# Reading an interface edit by edit: a binder for a Streptomyces DUF6221 family protein

The target is a DUF6221 family protein from Streptomyces, possibly one domain of it.

Target sequence: MDDAELTSRVVAASGPQAVDDLITFMRKRIAEDRRMIDSVDCPVTTGPQHQIGIGGGTTALVPLGRFSAHLNAVERLVIKYEVAMEMAATAQDLDLQITRQRAATAYMDAIKLHALEYATHPDYKENWRP

Starting binder, a 94-residue minibinder: GFMTIDENYPEQLGDDPKKFADEIIDSADNEDEAREVLQNLLDIYQAYAEKGESILSEKEAKFVARLLSHAEKKYPAVQDIATEVYEIALPLIR

Here is the predicted structure of the unmutated complex.
Amino acid sequence: MDDAELTSRVVAASGPQAVDDLITFMRKRIAEDRRMIDSVDCPVTTGPQHQIGIGGGTTALVPLGRFSAHLNAVERLVIKYEVAMEMAATAQDLDLQITRQRAATAYMDAIKLHALEYATHPDYKENWRP
Amino acid sequence: GFMTIDENYPEQLGDDPKKFADEIIDSADNEDEAREVLQNLLDIYQAYAEKGESILSEKEAKFVARLLSHAEKKYPAVQDIATEVYEIALPLIR
């Protein structure tokens, strides 16, 4: 994306489009991490899928189930944000709109904290940093 | 008659849960019918919350968000019950 196109998108879409960029980024990073977890499966002997050795030459294993559960939780957070935003966008009463927007903002703040997990990624944008 | 929602609704969502939500609300001819649809869903989610183990899929989350938003747009007076459904549904997305 060239500089003129990027600048135009930022100016023209200062609200929902800028947030969509972060959500798109997070969904991509989660999908990549899931593929990495799936690629660890060894098409292997009938032995245990993980081993814990002591002085025997078998490496300690990482509990990938916990990491997968973490990715699931972050994905559910994104879903909750999108639901809250849809409800805020249709509210006809100003007080109700503000209340629903506050919930969506809280979810977005949490998403930004989790986005720090990917802050070294070249597509990470510094304006997402809390 | 108009379309209603029962406990088997997740199996009925198909590939486009937002379109299904729109069809349900559009089938209602007045506020009372739309309110009944939302009450049916509220009852379902209250039962889920009481049992403590139900999880809304992403499809279900998209469905309820659109159902509520479309219902509020077409029948603004249902905001009270739509808010109740929203507040009970949100914790079920876990």

Structures and outcomes here are computed, not measured: each effect on binding is a model's judgement, drawn from how a structure prediction model scored the interface.

**1.** Q: The template is the starting design. On its helix 4, E72 forms a salt bridge with the target's R100. What happens with the edit E72R?

A: The edited design is far less likely to bind, by the model, and the template stays. No trustworthy placement emerges for R72. The likely reason is charge: arginine puts a positive group where a negative one had faced the positive R100.

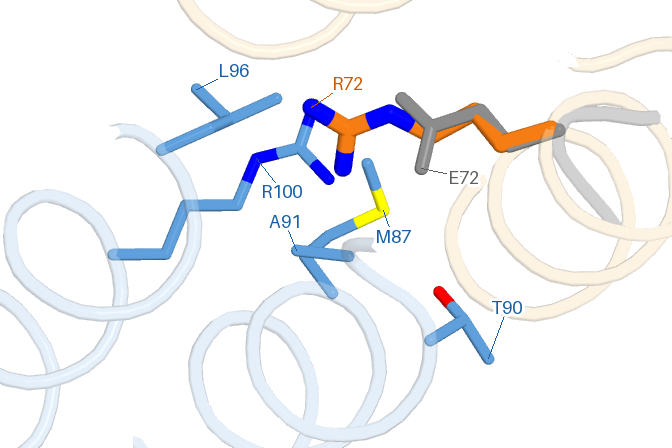
Close-up of E72R laid onto the earlier design's pose, with the old side chain gray, the new one orange and the target's M87, T90, A91, L96 and R100 blue. The close-ups each come from a single predicted structure, whose polar contacts are dashed; some don't hold up in repeat predictions, and the text doesn't count them.

**2.** Q: On helix 5 of the same template, binder Y86 lies against the target's V83 and M87. The edit Y86F keeps the ring and removes the hydroxyl. Does the ranking move?

A: It ranks lower in the model's view, so the template is unchanged. F86 still rests on V83 and M87 and also reaches A84, but binder S69 no longer packs against the target's E86. The loss of the polar hydroxyl may matter, though the contacts at position 86 don't show how.

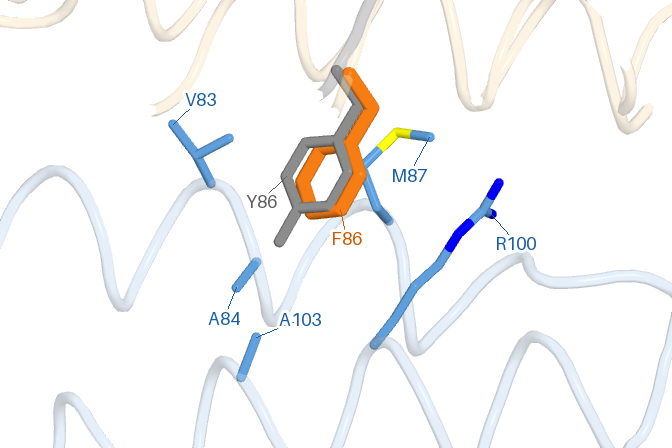
Close-up of Y86F with the target's V83, A84, M87, R100 and A103.

**3.** Q: Near the binder's C-terminal end, P91 has no lasting contact with the target, while I93, in the final loop, packs against the target's I79 and K80. What does the paired edit P91N/I93N do?

A: By the model, this pair is much less likely to bind, and the template stays. Neither asparagine is placed with confidence. Swapping greasy isoleucine for a polar side chain probably costs packing against I79, but the two edits came together, so the blame can't be divided.

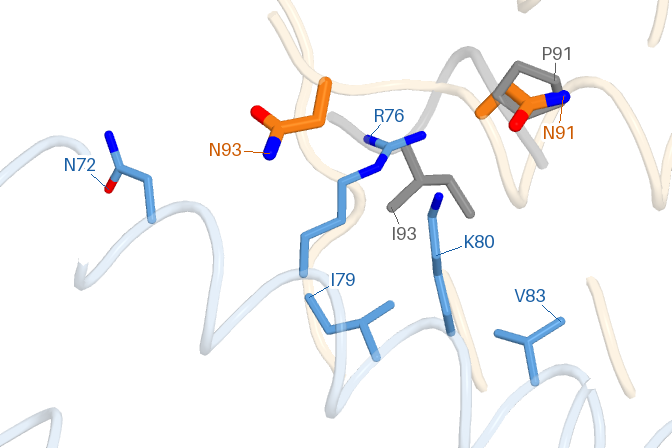
Close-up of I93N and P91N with the target's N72, R76, I79, K80 and V83.

**4.** Q: Binder A65, on helix 4, is a small residue set against the target's V83 and E86. Y86 touches V83 and M87. How does A65Y/Y86F fare?

A: It ranks far lower by the model's reckoning, and the template is kept. The model is unsure where either new side chain goes. Y86F alone gave a smaller drop in trial 2, so the bulk of tyrosine at 65 probably adds to the loss.

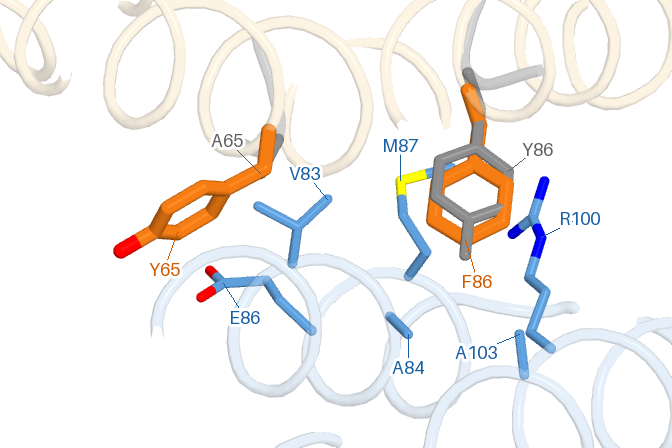
Close-up of Y86F and A65Y with the target's V83, A84, E86, M87, R100 and A103.

**5.** Q: Binder E58, on helix 4, has a salt bridge with the target's R27 and packs on I79, though the like-charged E75 and E82 are close by. A65 again touches V83 and E86. What follows from E58D/A65L?

A: The model makes this design far less likely to bind, so the template holds. Neither new residue gets a dependable position. Aspartate keeps the charge on a shorter side chain and leucine is bulkier than alanine; either change could hurt, and this trial can't separate them.

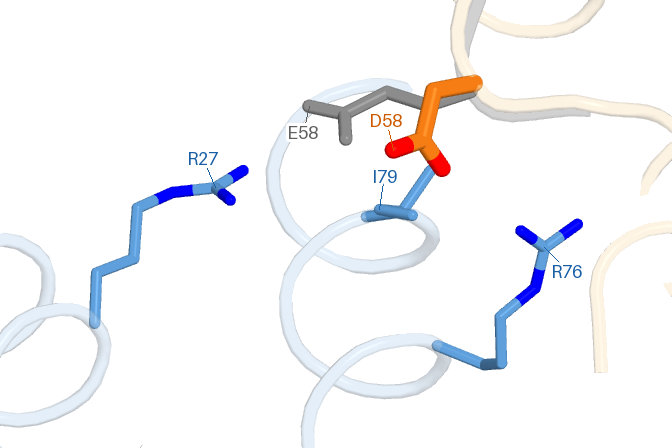
Close-up of E58D laid onto the earlier design's pose, with the target's R27, R76 and I79.

**6.** Q: The edit I55M/E58M puts methionine at two places. I55, in a loop, has no lasting target contact; E58 has the R27 salt bridge and the packing on I79 just described. Is the change an improvement?

A: The model says no: the design ranks lower, and the template remains. M58 still packs on I79 but, being uncharged, has no salt bridge with R27, which is a likely cause. M55 makes no steady contact, and its share is unknown.

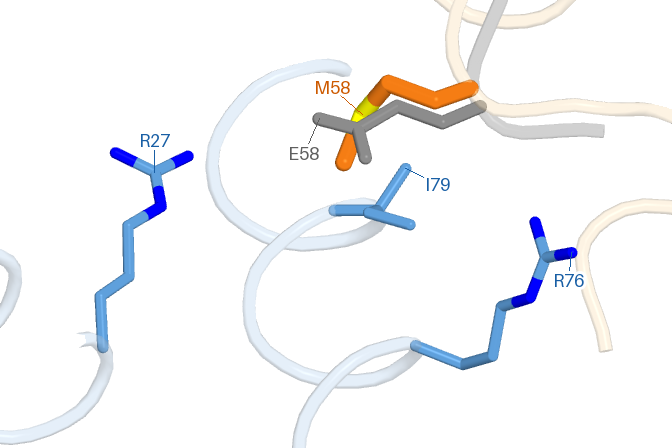
Close-up of E58M with the target's R27, R76 and I79.

**7.** Q: Binder L68, on helix 4, packs against the target's M87. What if it becomes acidic, as L68D?

A: The edited design is less likely to bind, by the model, and is not carried forward. D68 still lies against M87, so the contact survives on paper. A charged side chain is probably a poorer partner for greasy methionine than leucine is.

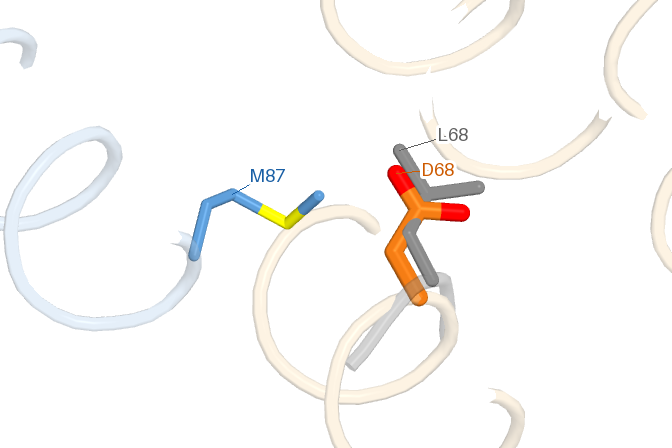
Close-up of L68D with the target's M87.

**8.** Q: Here A65 is edited alone, to the largest side chain of all: A65W. The alanine touches the target's V83 and E86. What does the model make of it?

A: It predicts much weaker prospects: the design ranks far lower, and the template stays. W65 has no position the model can commit to. Size is the likely problem, with tryptophan asking for more room than alanine's place between the partners offers.

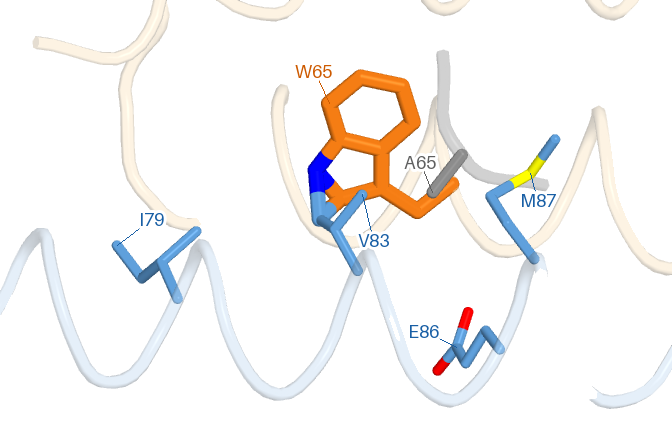
Close-up of A65W with the target's I79, V83, E86 and M87.

**9.** Q: Binder F2 sits in the loop at the start of the chain, with no lasting target contact. Does F2K, greasy to positively charged, matter?

A: Hardly: the model ranks the two designs about level, and the template is kept. K2 makes no steady contact either, which fits a position that seems to lie outside the interface.

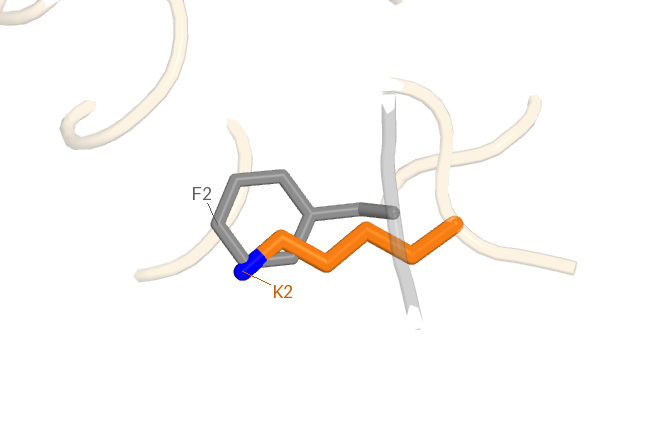
Close-up of F2K, where no target residue is close enough to be drawn.

**10.** Q: Binder R66, on helix 4, forms a salt bridge with the target's E86. What does R66Q, polar but uncharged, do?

A: It ranks lower, by the model, and the template doesn't change. Q66 makes only slight contact with E86. Losing the positive charge that faced the glutamate is the likely reason.

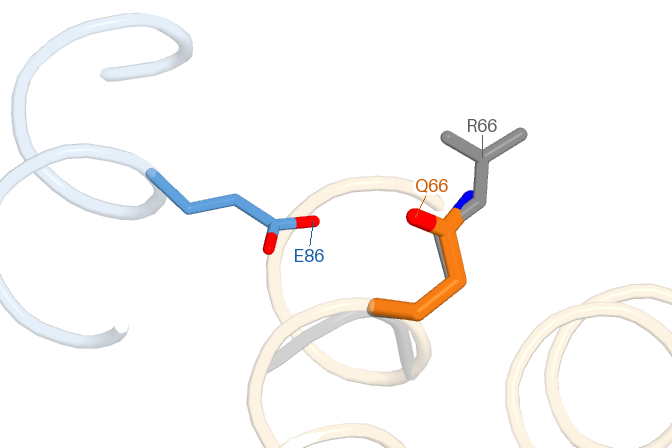
Close-up of R66Q, with the old binder laid onto the new pose, and the target's E86.

**11.** Q: Binder K18, on helix 2, grazes the target's E86, and L56, in a loop, has no lasting contact. Where does K18S/L56F end up?

A: Below the template, which stays: the model finds this design less likely to bind. S18 loses the slight touch on E86, while the backbone of F56 gains a hydrogen bond to the target's R76. That gain evidently doesn't make up the difference. Removing a positive charge near E86 may contribute, but the edits weren't tested apart.

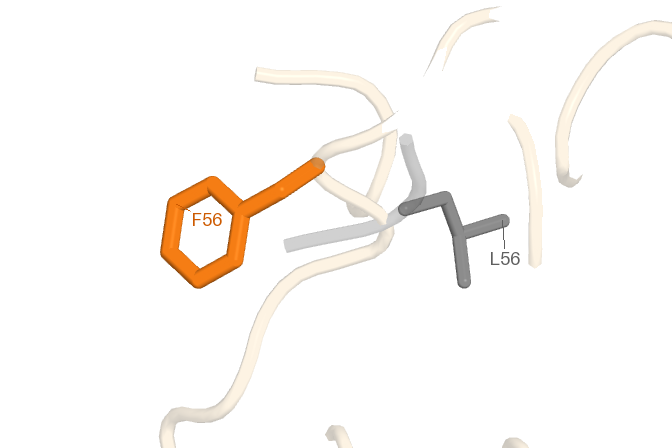
Close-up of L56F, with the old binder laid onto the new pose, where no target residue is close enough to be drawn.

**12.** Q: Position 86 returns, this time with a larger aromatic: Y86W. The tyrosine packs on the target's V83 and M87. Is more ring surface helpful?

A: Not according to the model, which ranks the design lower; the template stands. W86 touches V83, A84 and M87, and binder S69 again loses its packing on the target's E86. As with phenylalanine, the tyrosine hydroxyl is gone, so wider greasy contact alone doesn't seem to be enough.

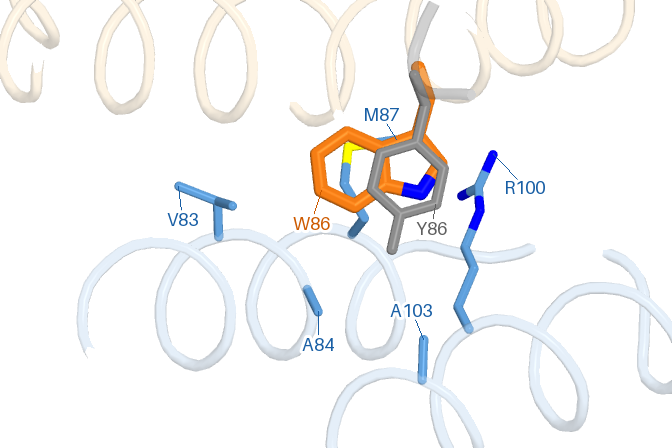
Close-up of Y86W with the target's V83, A84, M87, R100 and A103.

**13.** Q: Binder L90, late in helix 5, packs on the target's K80 and Y107. What does L90D do?

A: The design is more likely to bind, by the model, and becomes the new template. D90 forms a salt bridge with K80 and a hydrogen bond to Y107, and its backbone also hydrogen-bonds to K80. A negative side chain facing a lysine is the likely advantage.

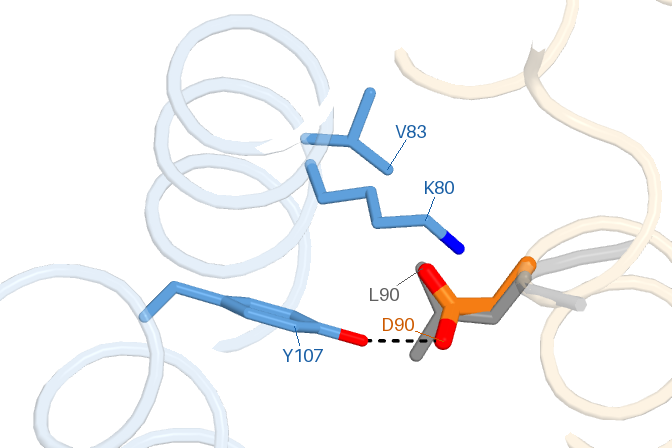
Close-up of L90D with the target's K80, V83 and Y107.

**14.** Q: The template now carries D90, with those contacts to K80 and Y107. On the same helix, binder Q79 packs on the target's L96. How does Q79K/D90L compare?

A: It ranks lower in the model's estimate, so the template keeps D90. L90 merely packs on K80, and K79 still packs on L96. Binder R66 gains a salt bridge with E86, while E72 loses a hydrogen bond to T90. D90L restores the leucine that ranked lower in trial 13, which could explain the drop; what Q79K does alone stays open.

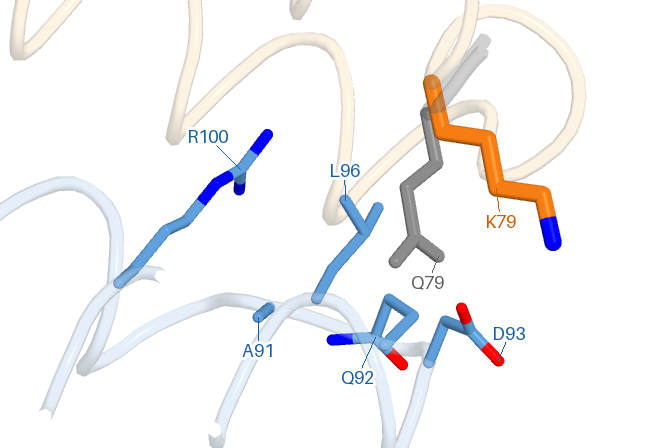
Close-up of Q79K with the target's A91, Q92, D93, L96 and R100.

**15.** Q: Y86F is tried again, now with D90 in the template. The tyrosine still packs on the target's V83 and M87. Does the new setting change the answer?

A: The direction is the same, but the predicted loss is larger: the design ranks far lower, and the template stays. F86 packs on V83, A84 and M87, so the contacts don't explain the size of the fall. The one chemical difference is the missing hydroxyl.

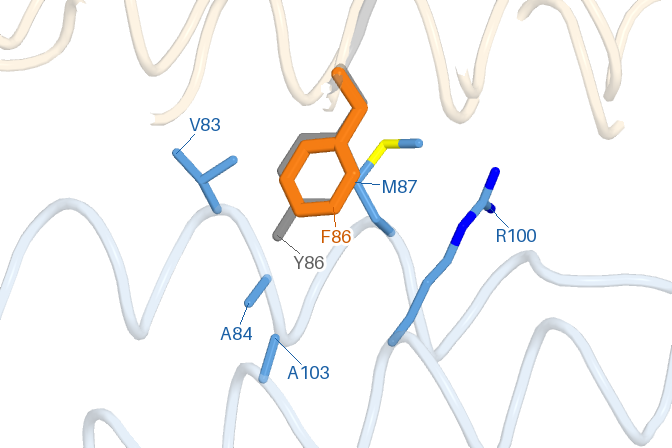
Close-up of Y86F with the target's V83, A84, M87, R100 and A103.

**16.** Q: Binder D22, on helix 2, and N40, on helix 3, have no lasting target contact. The edit D22E/N40Q lengthens both side chains and keeps their charge or polarity. Does anything change?

A: Yes: the model finds the design more likely to bind, and it becomes the template. Neither new residue makes a steady contact. Elsewhere, binder R66 gains a salt bridge with the target's E86, but why edits away from the interface should bring this about isn't clear from the contacts.

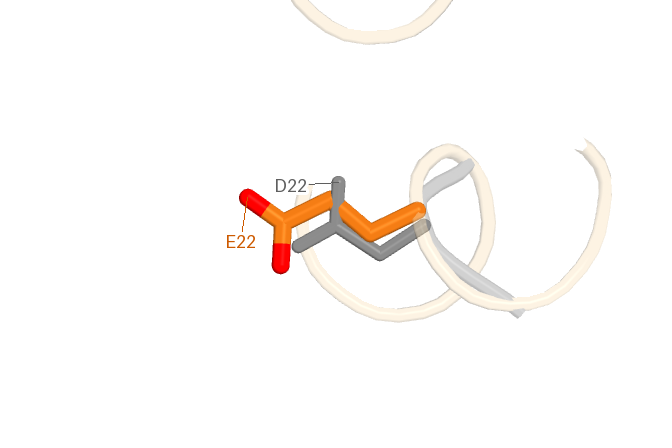
Close-up of D22E, where no target residue is close enough to be drawn.

**17.** Q: In this template, binder I55 has no steady contact, and P91 only just meets the target's R76 and K80. What comes of I55D/P91Y?

A: The design ranks higher, by the model, and is the new template. D55 lightly touches R76, Y91 lightly touches K80, and binder I93 now packs on R76 as well. An acidic residue near a positive arginine is a plausible help, but the two edits can't be credited separately.

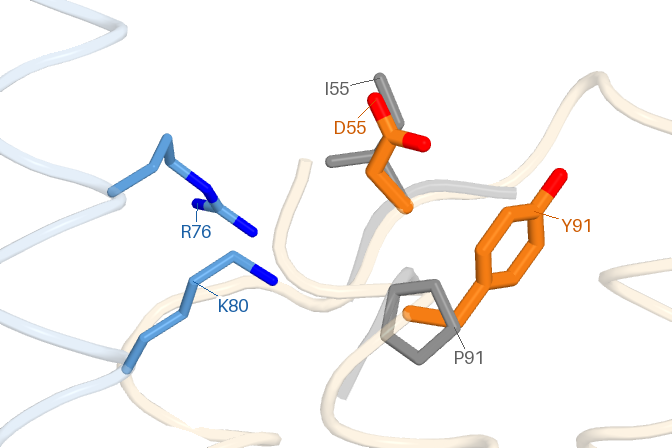
Close-up of P91Y and I55D with the target's R76 and K80.

**18.** Q: Binder E72 has its salt bridge with the target's R100, and D90 its salt bridge with K80 and hydrogen bond to Y107. Both acids become neutral amides in E72N/D90Q. What is the result?

A: The design is less likely to bind, by the model, and the template stays. N72 packs on T90. Q90 packs on K80 and V83 and keeps hydrogen bonds with K80, but not the salt bridge. Binder Q79 and Y86 gain contacts, while T83 loses its hydrogen bond to R100. The loss of two negative charges facing positive residues is the likely cause, with the shares unknown.

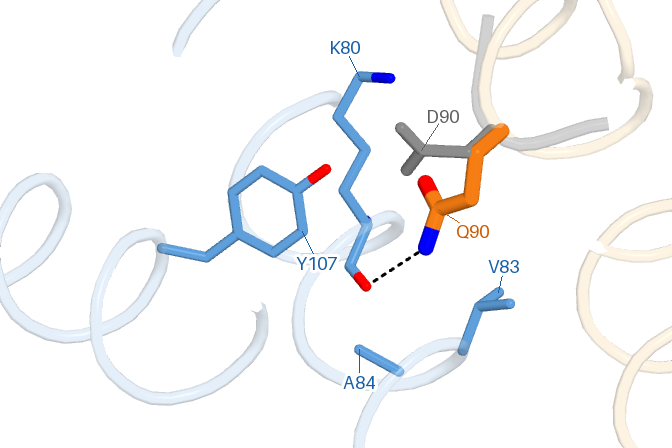
Close-up of D90Q with the target's K80, V83, A84 and Y107.

The best design overall is the template left by trial 17, carrying L90D, D22E, N40Q, I55D and P91Y. The model ranks it far above the starting design and is confident of its interface.

Final binder sequence: GFMTIDENYPEQLGDDPKKFAEEIIDSADNEDEAREVLQQLLDIYQAYAEKGESDLSEKEAKFVARLLSHAEKKYPAVQDIATEVYEIADYLIR

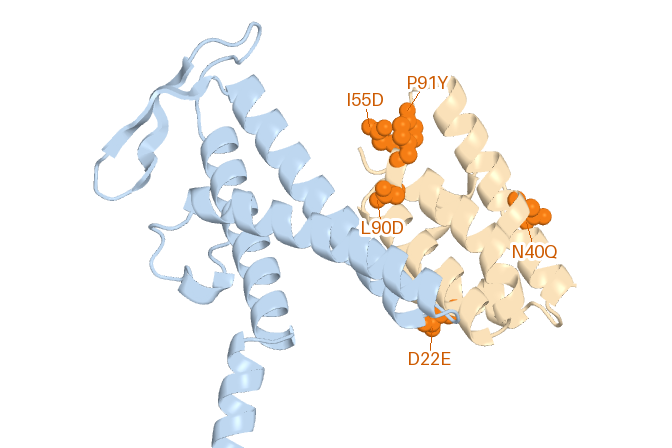
The whole final complex, with the target pale blue, the binder pale orange and the side chains that differ from the start as orange spheres.

**What this target wants from a binder**

The predictions favor charges that answer the target's own. Acids suit binder positions 72 and 90, facing R100 and K80, and a positive residue suits 66, facing E86. Position 58 probably wants glutamate for R27, although both of its edits came with a partner.

Between these charges, the predictions favor close packing. Position 68 does better with greasy leucine than with aspartate against M87. Position 65 should stay small: tryptophan alone is heavily penalized, and tyrosine and leucine fare badly in company. Position 86 favors tyrosine itself, since neither phenylalanine nor tryptophan replaces it, for reasons the contacts leave unclear. Isoleucine at 93 packs on R76, I79 and K80, and the one design without it, which also changed P91, ranks far lower.

Things to avoid are reversed or lost charge at a salt bridge, bulk at 65, and an acid against M87. Position 2 appears indifferent to the one edit tried. The paired gains at 22 and 40, and at 55 and 91, are worth keeping, but which member of each pair matters is unresolved.